# Nanobody edits against a DUF2325 domain-containing protein

The target is a DUF2325 domain-containing protein from Sandaracinus amylolyticus.

Target sequence: MRLALIGGISRSADTYRKLAGDMGHALEVHDGEVGGRGSVGLRSVIARADVVLVLTDVNSHGAVGIARREAREAGKPAVLLRRCGLARLRALLETL

Starting nanobody, numbered sequentially along the chain: EVQLVESGGGVVQPGGSLRLSCVASRITLANRVVAWYRQTPGNQRDWLATILRFDITVYADSVKGRFTVSRDNAKNTVYLQMNSLRPEDTALYYCRDMLDNYWGQGTLVTVSS

All structures and binding changes here come from computer prediction, not from measurement.

## Mutant 1

Q: What happens when the nanobody's Ile56, in CDR2, changes to Val?

A: Predicted binding is stronger than for the starting design. Ile56 rests against target Thr95, which the shorter Val only grazes, and the nanobody's Arg53 loses its hydrogen bond and packing with target Leu96. These losses do not explain the gain. This mutant becomes the reference, the design on which further edits are made and judged.

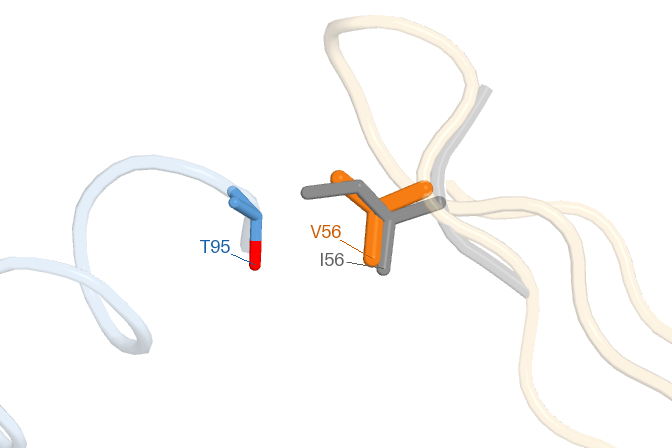
Ile56 to Val beside target Thr95, with the old side chain gray, the new one orange and the target's residues blue. Dashes in these pictures mark polar contacts in a single prediction; a bond that most other predictions lack is treated as absent in the text.

## Mutant 2

Q: How does the nanobody respond to Met98 to Ile, in CDR3?

A: Predicted affinity is far lower. Met98 lies against target Asp50 and Pro77, but with Ile the complex cannot be placed reliably. Ile branches close to the backbone and may fit this version of the interface less easily than flexible Met. The reference keeps Met98.

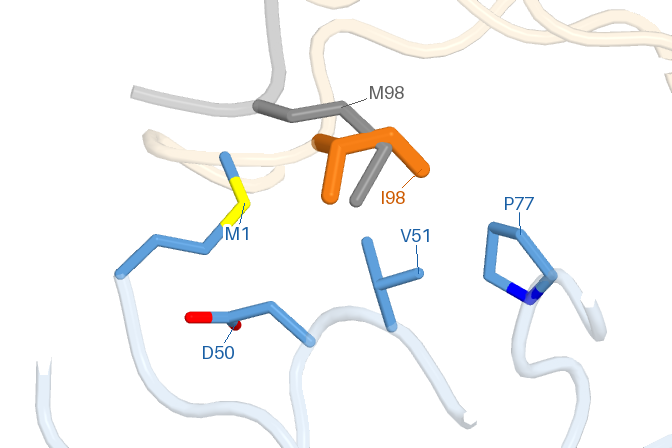
Met98 to Ile, with target Met1, Asp50, Val51 and Pro77.

## Mutant 3

Q: What does Thr50 to Ile do in the nanobody's CDR2?

A: The edit is predicted to strengthen binding. Thr50 hardly reaches target Pro77, whereas Ile packs against it, and an all-hydrocarbon side chain plausibly suits the proline ring better. Elsewhere, the nanobody's Arg96 gains a salt bridge to target Asp50, while its Tyr37 loses a hydrogen bond to the backbone of target Gly75 and its Met98 leaves target Pro77. Ile50 joins the reference.

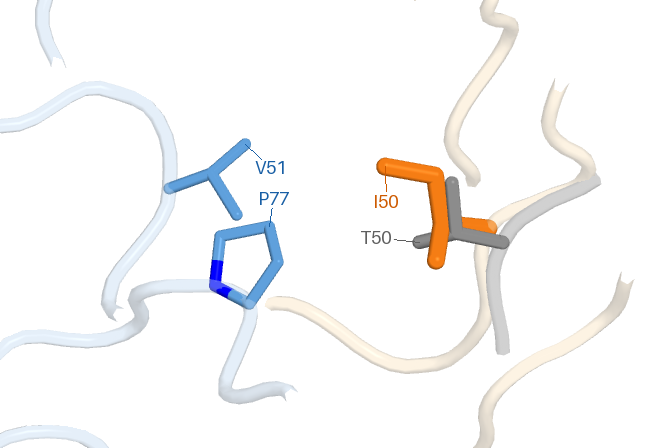
Thr50 to Ile, with target Val51 and Pro77.

## Mutant 4

Q: What follows from Ile50 to Trp at the same nanobody position?

A: The modelled interaction gets much weaker. Trp keeps the contact with target Pro77 and adds target Val51 and Leu96. However, the nanobody's framework loses the hydrogen bond from Gln44 to the backbone of target Glu73, and the packing of Trp47 against target Lys76. The bulky ring may gain its local contacts by displacing the rest of the binding face. Ile50 stays.

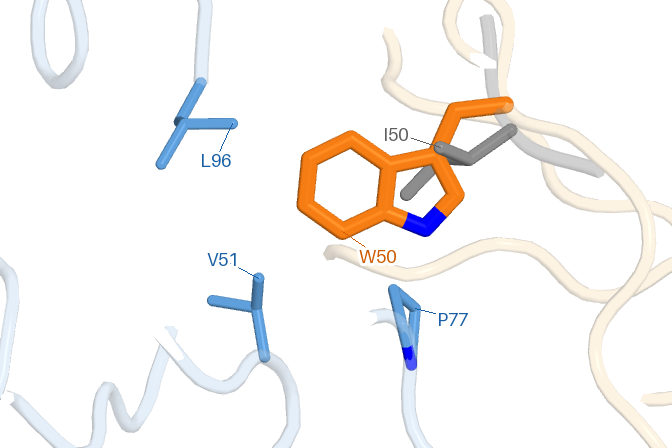
Ile50 to Trp, with target Val51, Pro77 and Leu96.

## Mutant 5

Q: What is the effect of Arg96 to Ser, in the nanobody's CDR3?

A: Predicted binding is weaker. Arg96 forms a salt bridge with target Asp50, while short, neutral Ser makes no lasting contact with the target. The hydrogen bond from the nanobody's Gln44 to target Glu73 also disappears. Losing the charge pair is a likely cause, and the reference retains Arg96.

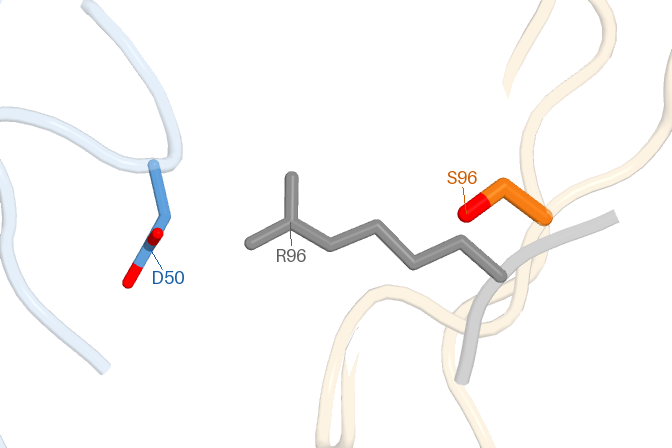
Arg96 to Ser, with target Asp50.

## Mutant 6

Q: How does Arg53 to Tyr, in the nanobody's CDR2, affect the complex?

A: It is predicted to weaken binding greatly. Arg53 engages the end of the target's last helix: it hydrogen-bonds to the backbone of Glu94, pairs backbone to backbone with Thr95 and packs against that residue. Tyr yields no dependable model of the complex. Arg's flexible reach and positive charge may suit the exposed carbonyl oxygens of a helix end, so the reference is unchanged.

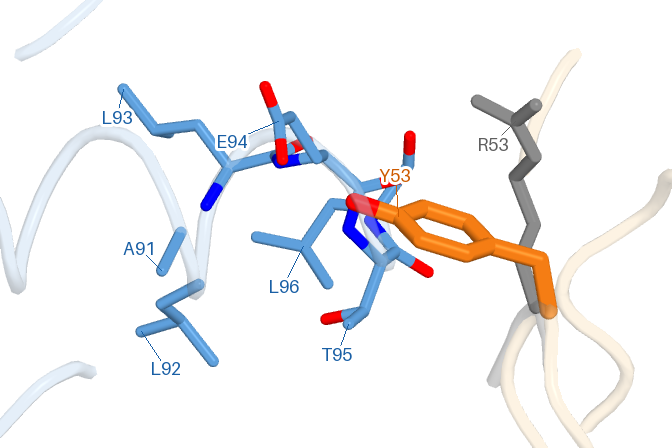
Arg53 to Tyr, laid onto the reference's pose, with target residues Ala91 through Leu96.

## Mutant 7

Q: What comes of Val33 to Phe, in the nanobody's CDR1?

A: Predicted affinity falls sharply. Val33 nestles against target Met1 and Leu96, where the two ends of the target chain meet. With Phe, the docking becomes uncertain. Both side chains are hydrophobic, which suggests that the ring is too large for the space. Val33 remains.

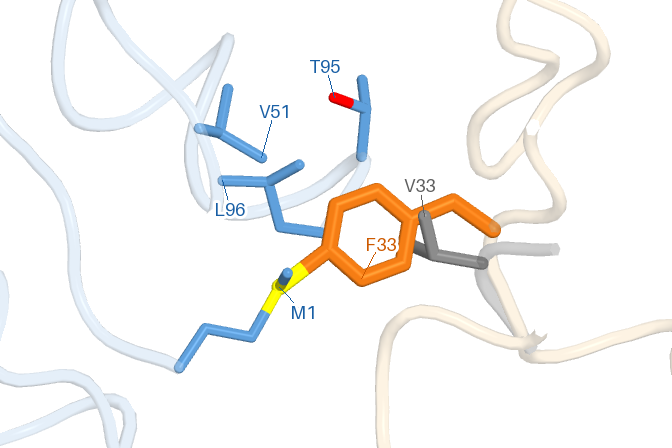
Val33 to Phe, with target Met1, Val51, Thr95 and Leu96.

## Mutant 8

Q: What happens with Arg53 to Trp in the nanobody?

A: Predicted binding is much weaker. The model no longer settles on an arrangement to replace Arg53's contacts with target Glu94 and Thr95. Like Tyr, Trp is rigid and uncharged, and its broad surface seems a poor substitute for Arg's polar tip. The edit is dropped.

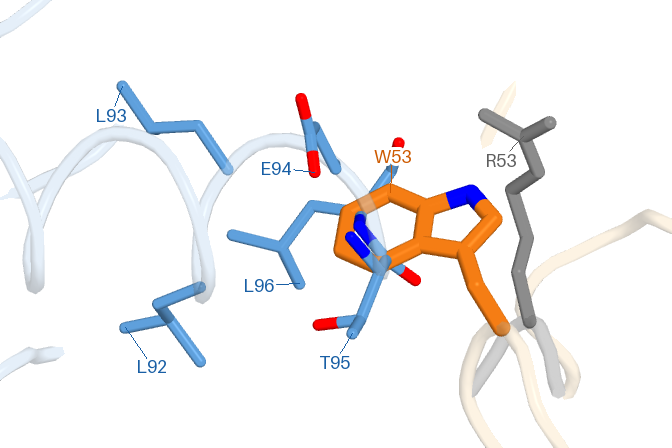
Arg53 to Trp, laid onto the reference's pose, with target residues Leu92 through Leu96.

## Mutant 9

Q: How does the nanobody fare with Leu52 to Asn, in CDR2?

A: The modelled interaction becomes far weaker. Leu52 sits against target Thr95 and Leu96, and the Asn mutant has no trustworthy bound structure. Asn is roughly Leu's shape, but its amide needs hydrogen-bond partners that this largely nonpolar patch probably lacks. Leu52 is kept.

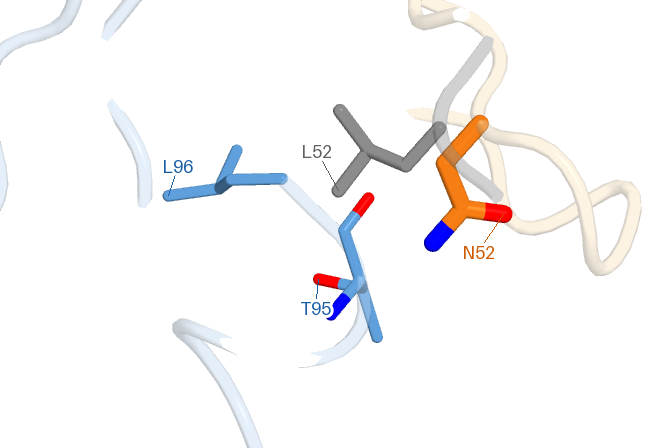
Asn in place of Leu52, laid onto the reference's pose, with target Thr95 and Leu96.

## Mutant 10

Q: What does Leu52 to Tyr do to the nanobody?

A: This edit is predicted to weaken binding substantially. Leu's packing with target Thr95 and Leu96 gives way to a complex too uncertain to read. Tyr and Asn differ in size but both carry a polar group, and burying that group may be the shared cost. The reference still has Leu52.

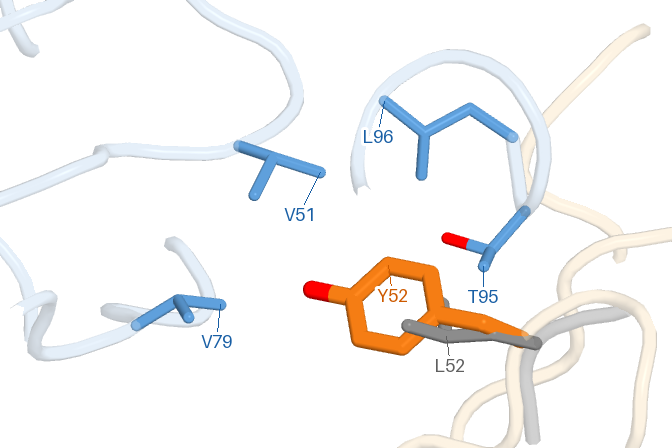
Leu52 to Tyr, with target Val51, Val79, Thr95 and Leu96.

## Mutant 11

Q: What is the result of Val58 to Phe, in the nanobody's CDR2?

A: Predicted affinity is higher. Val58 only brushes target Ala78 and Val79. Phe packs against target Val79, on a strand, and Leu92, on the last helix, apparently covering a hydrophobic patch that Val is too short to fill. The nanobody's Met98 also regains contact with target Pro77. Phe58 is carried forward.

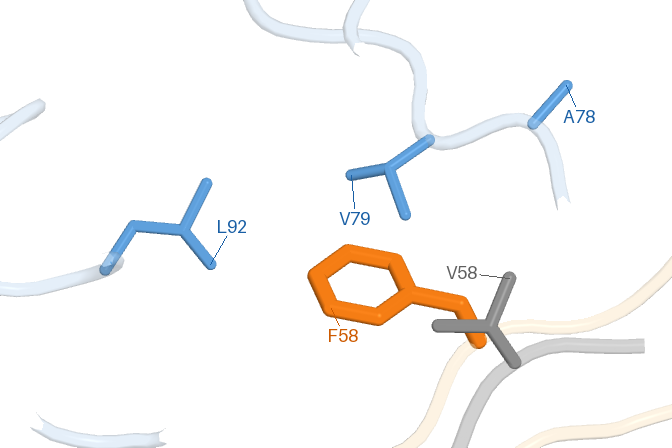
Val58 to Phe, with target Ala78, Val79 and Leu92.

## Mutant 12

Q: What follows when the nanobody's Arg53 changes to Glu?

A: Predicted binding is far weaker, and the placement on the target is again doubtful. Glu's side chain cannot donate a hydrogen bond to the backbone of target Glu94, and its negative charge may be repelled by that residue and the nearby C-terminus. Together with Tyr and Trp, this suggests a preference for a flexible, positive side chain. Arg53 stays.

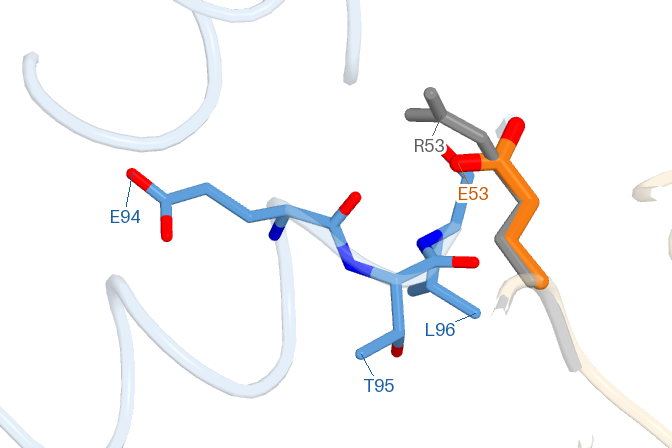
Arg53 to Glu, with target Glu94, Thr95 and Leu96.

## Mutant 13

Q: How does Phe58 to Leu in the nanobody compare?

A: The modelled interaction gets much weaker. Where Phe packs against target Val79 and Leu92, Leu just skims Val79 and misses Leu92. As with Val, hydrophobicity alone seems insufficient without the ring's reach and breadth. The reference retains Phe58.

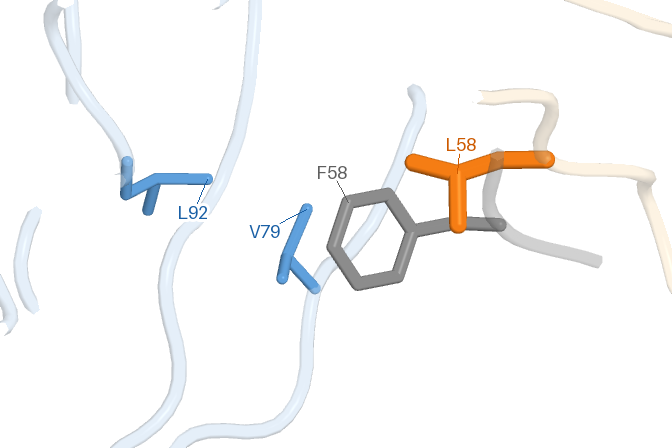
Phe58 to Leu, with target Val79 and Leu92.

## Mutant 14

Q: What is the effect of Leu52 to Ile in the nanobody?

A: Predicted affinity is lower. Ile packs against target Thr95 and Leu96 just as Leu does, so the contacts do not account for the decline. Moving the branch nearer the backbone may make the fit less comfortable. Leu52 remains.

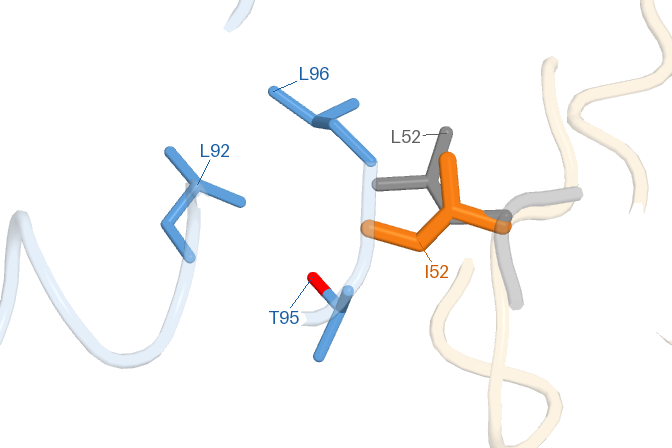
Leu52 to Ile, with target Leu92, Thr95 and Leu96.

## Mutant 15

Q: What does Met98 to Ile do in the current reference nanobody?

A: Here it is predicted to strengthen binding. Met98 touches target Pro77, while Ile packs against both Pro77 and Asp50. In the nanobody's framework, Tyr37 gains packing against target Gly75, and Asp46 gains a salt bridge to target Arg72.

The same edit greatly lowers predicted affinity in mutant 2, which lacks Ile50 and Phe58. Either or both may position the nanobody so that Ile98 fits, but no mutant separates their roles. Ile98 joins the reference.

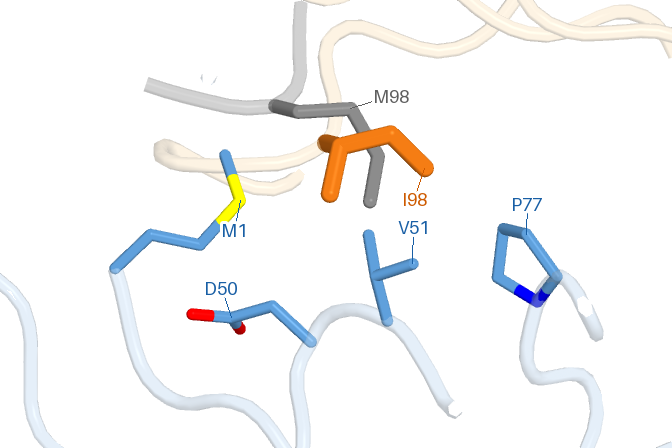
Met98 to Ile, with target Met1, Asp50, Val51 and Pro77.

## Mutant 16

Q: What happens when the nanobody's Leu52 changes to Phe?

A: Predicted binding is about the same. Phe keeps the packing with target Thr95 and Leu96 and adds target Leu92, but the nanobody's Arg53 loses its hydrogen bond to the backbone of target Glu94. The gain and loss may cancel. That Phe is tolerated points to the hydroxyl as Tyr's problem, although the two are tested in different references. Leu52 is kept.

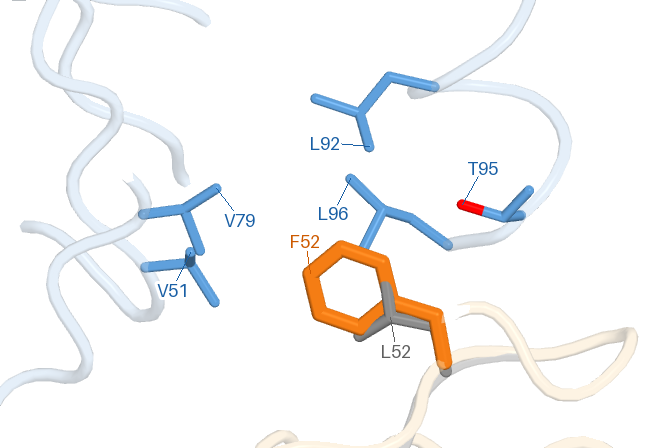
Leu52 to Phe, with target Val51, Val79, Leu92, Thr95 and Leu96.

## The final design

The best design is mutant 15, which combines Thr50 to Ile, Ile56 to Val, Val58 to Phe and Met98 to Ile. Its predicted binding is far stronger than the starting nanobody's, and its interface is modelled with confidence.

Final sequence: EVQLVESGGGVVQPGGSLRLSCVASRITLANRVVAWYRQTPGNQRDWLAIILRFDVTFYADSVKGRFTVSRDNAKNTVYLQMNSLRPEDTALYYCRDILDNYWGQGTLVTVSS

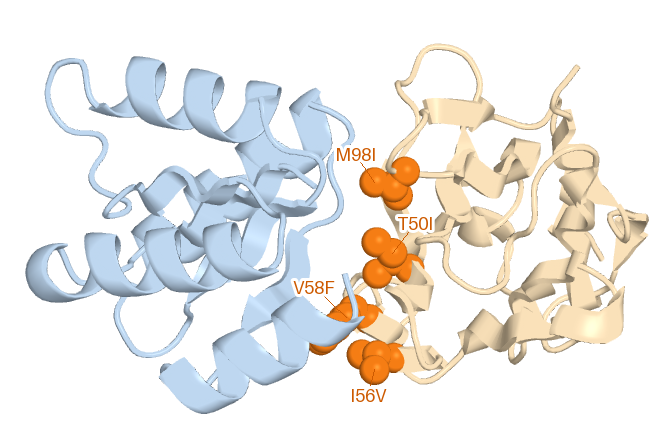
The whole final complex, with the target pale blue, the nanobody pale orange and the side chains that differ from the start as orange spheres.

## What this target wants

The predictions favor hydrophobic side chains sized to their sites. On the nanobody, that means compact Val33 against target Met1 and Leu96, medium-sized Ile50 against target Pro77, and aromatic Phe58 across target Val79 and Leu92. Position 52 suits Leu or Phe against target Thr95 and Leu96, and Val is preferred to Ile at 56. Ile98 is favored beside target Asp50 and Pro77, but only in the design that already has Ile50 and Phe58.

Among polar contacts, the predictions favor the nanobody's Arg53 at the backbone of target Glu94 and Thr95. They also favor its Arg96 over Ser, although that residue's salt bridge to target Asp50 is not evident in the final model. The framework contributes too, through residues not edited here: Asp46 and Asp61 pair with target Arg72 and Arg68, Tyr37 and Gln44 bond to the target's backbone, and Trp47 packs against target Pro77 and Ala78.

The predictions disfavor large rings at nanobody positions 33 and 50, polar groups or Ile at 52, aromatic or acidic residues at 53, and smaller aliphatic side chains at 58.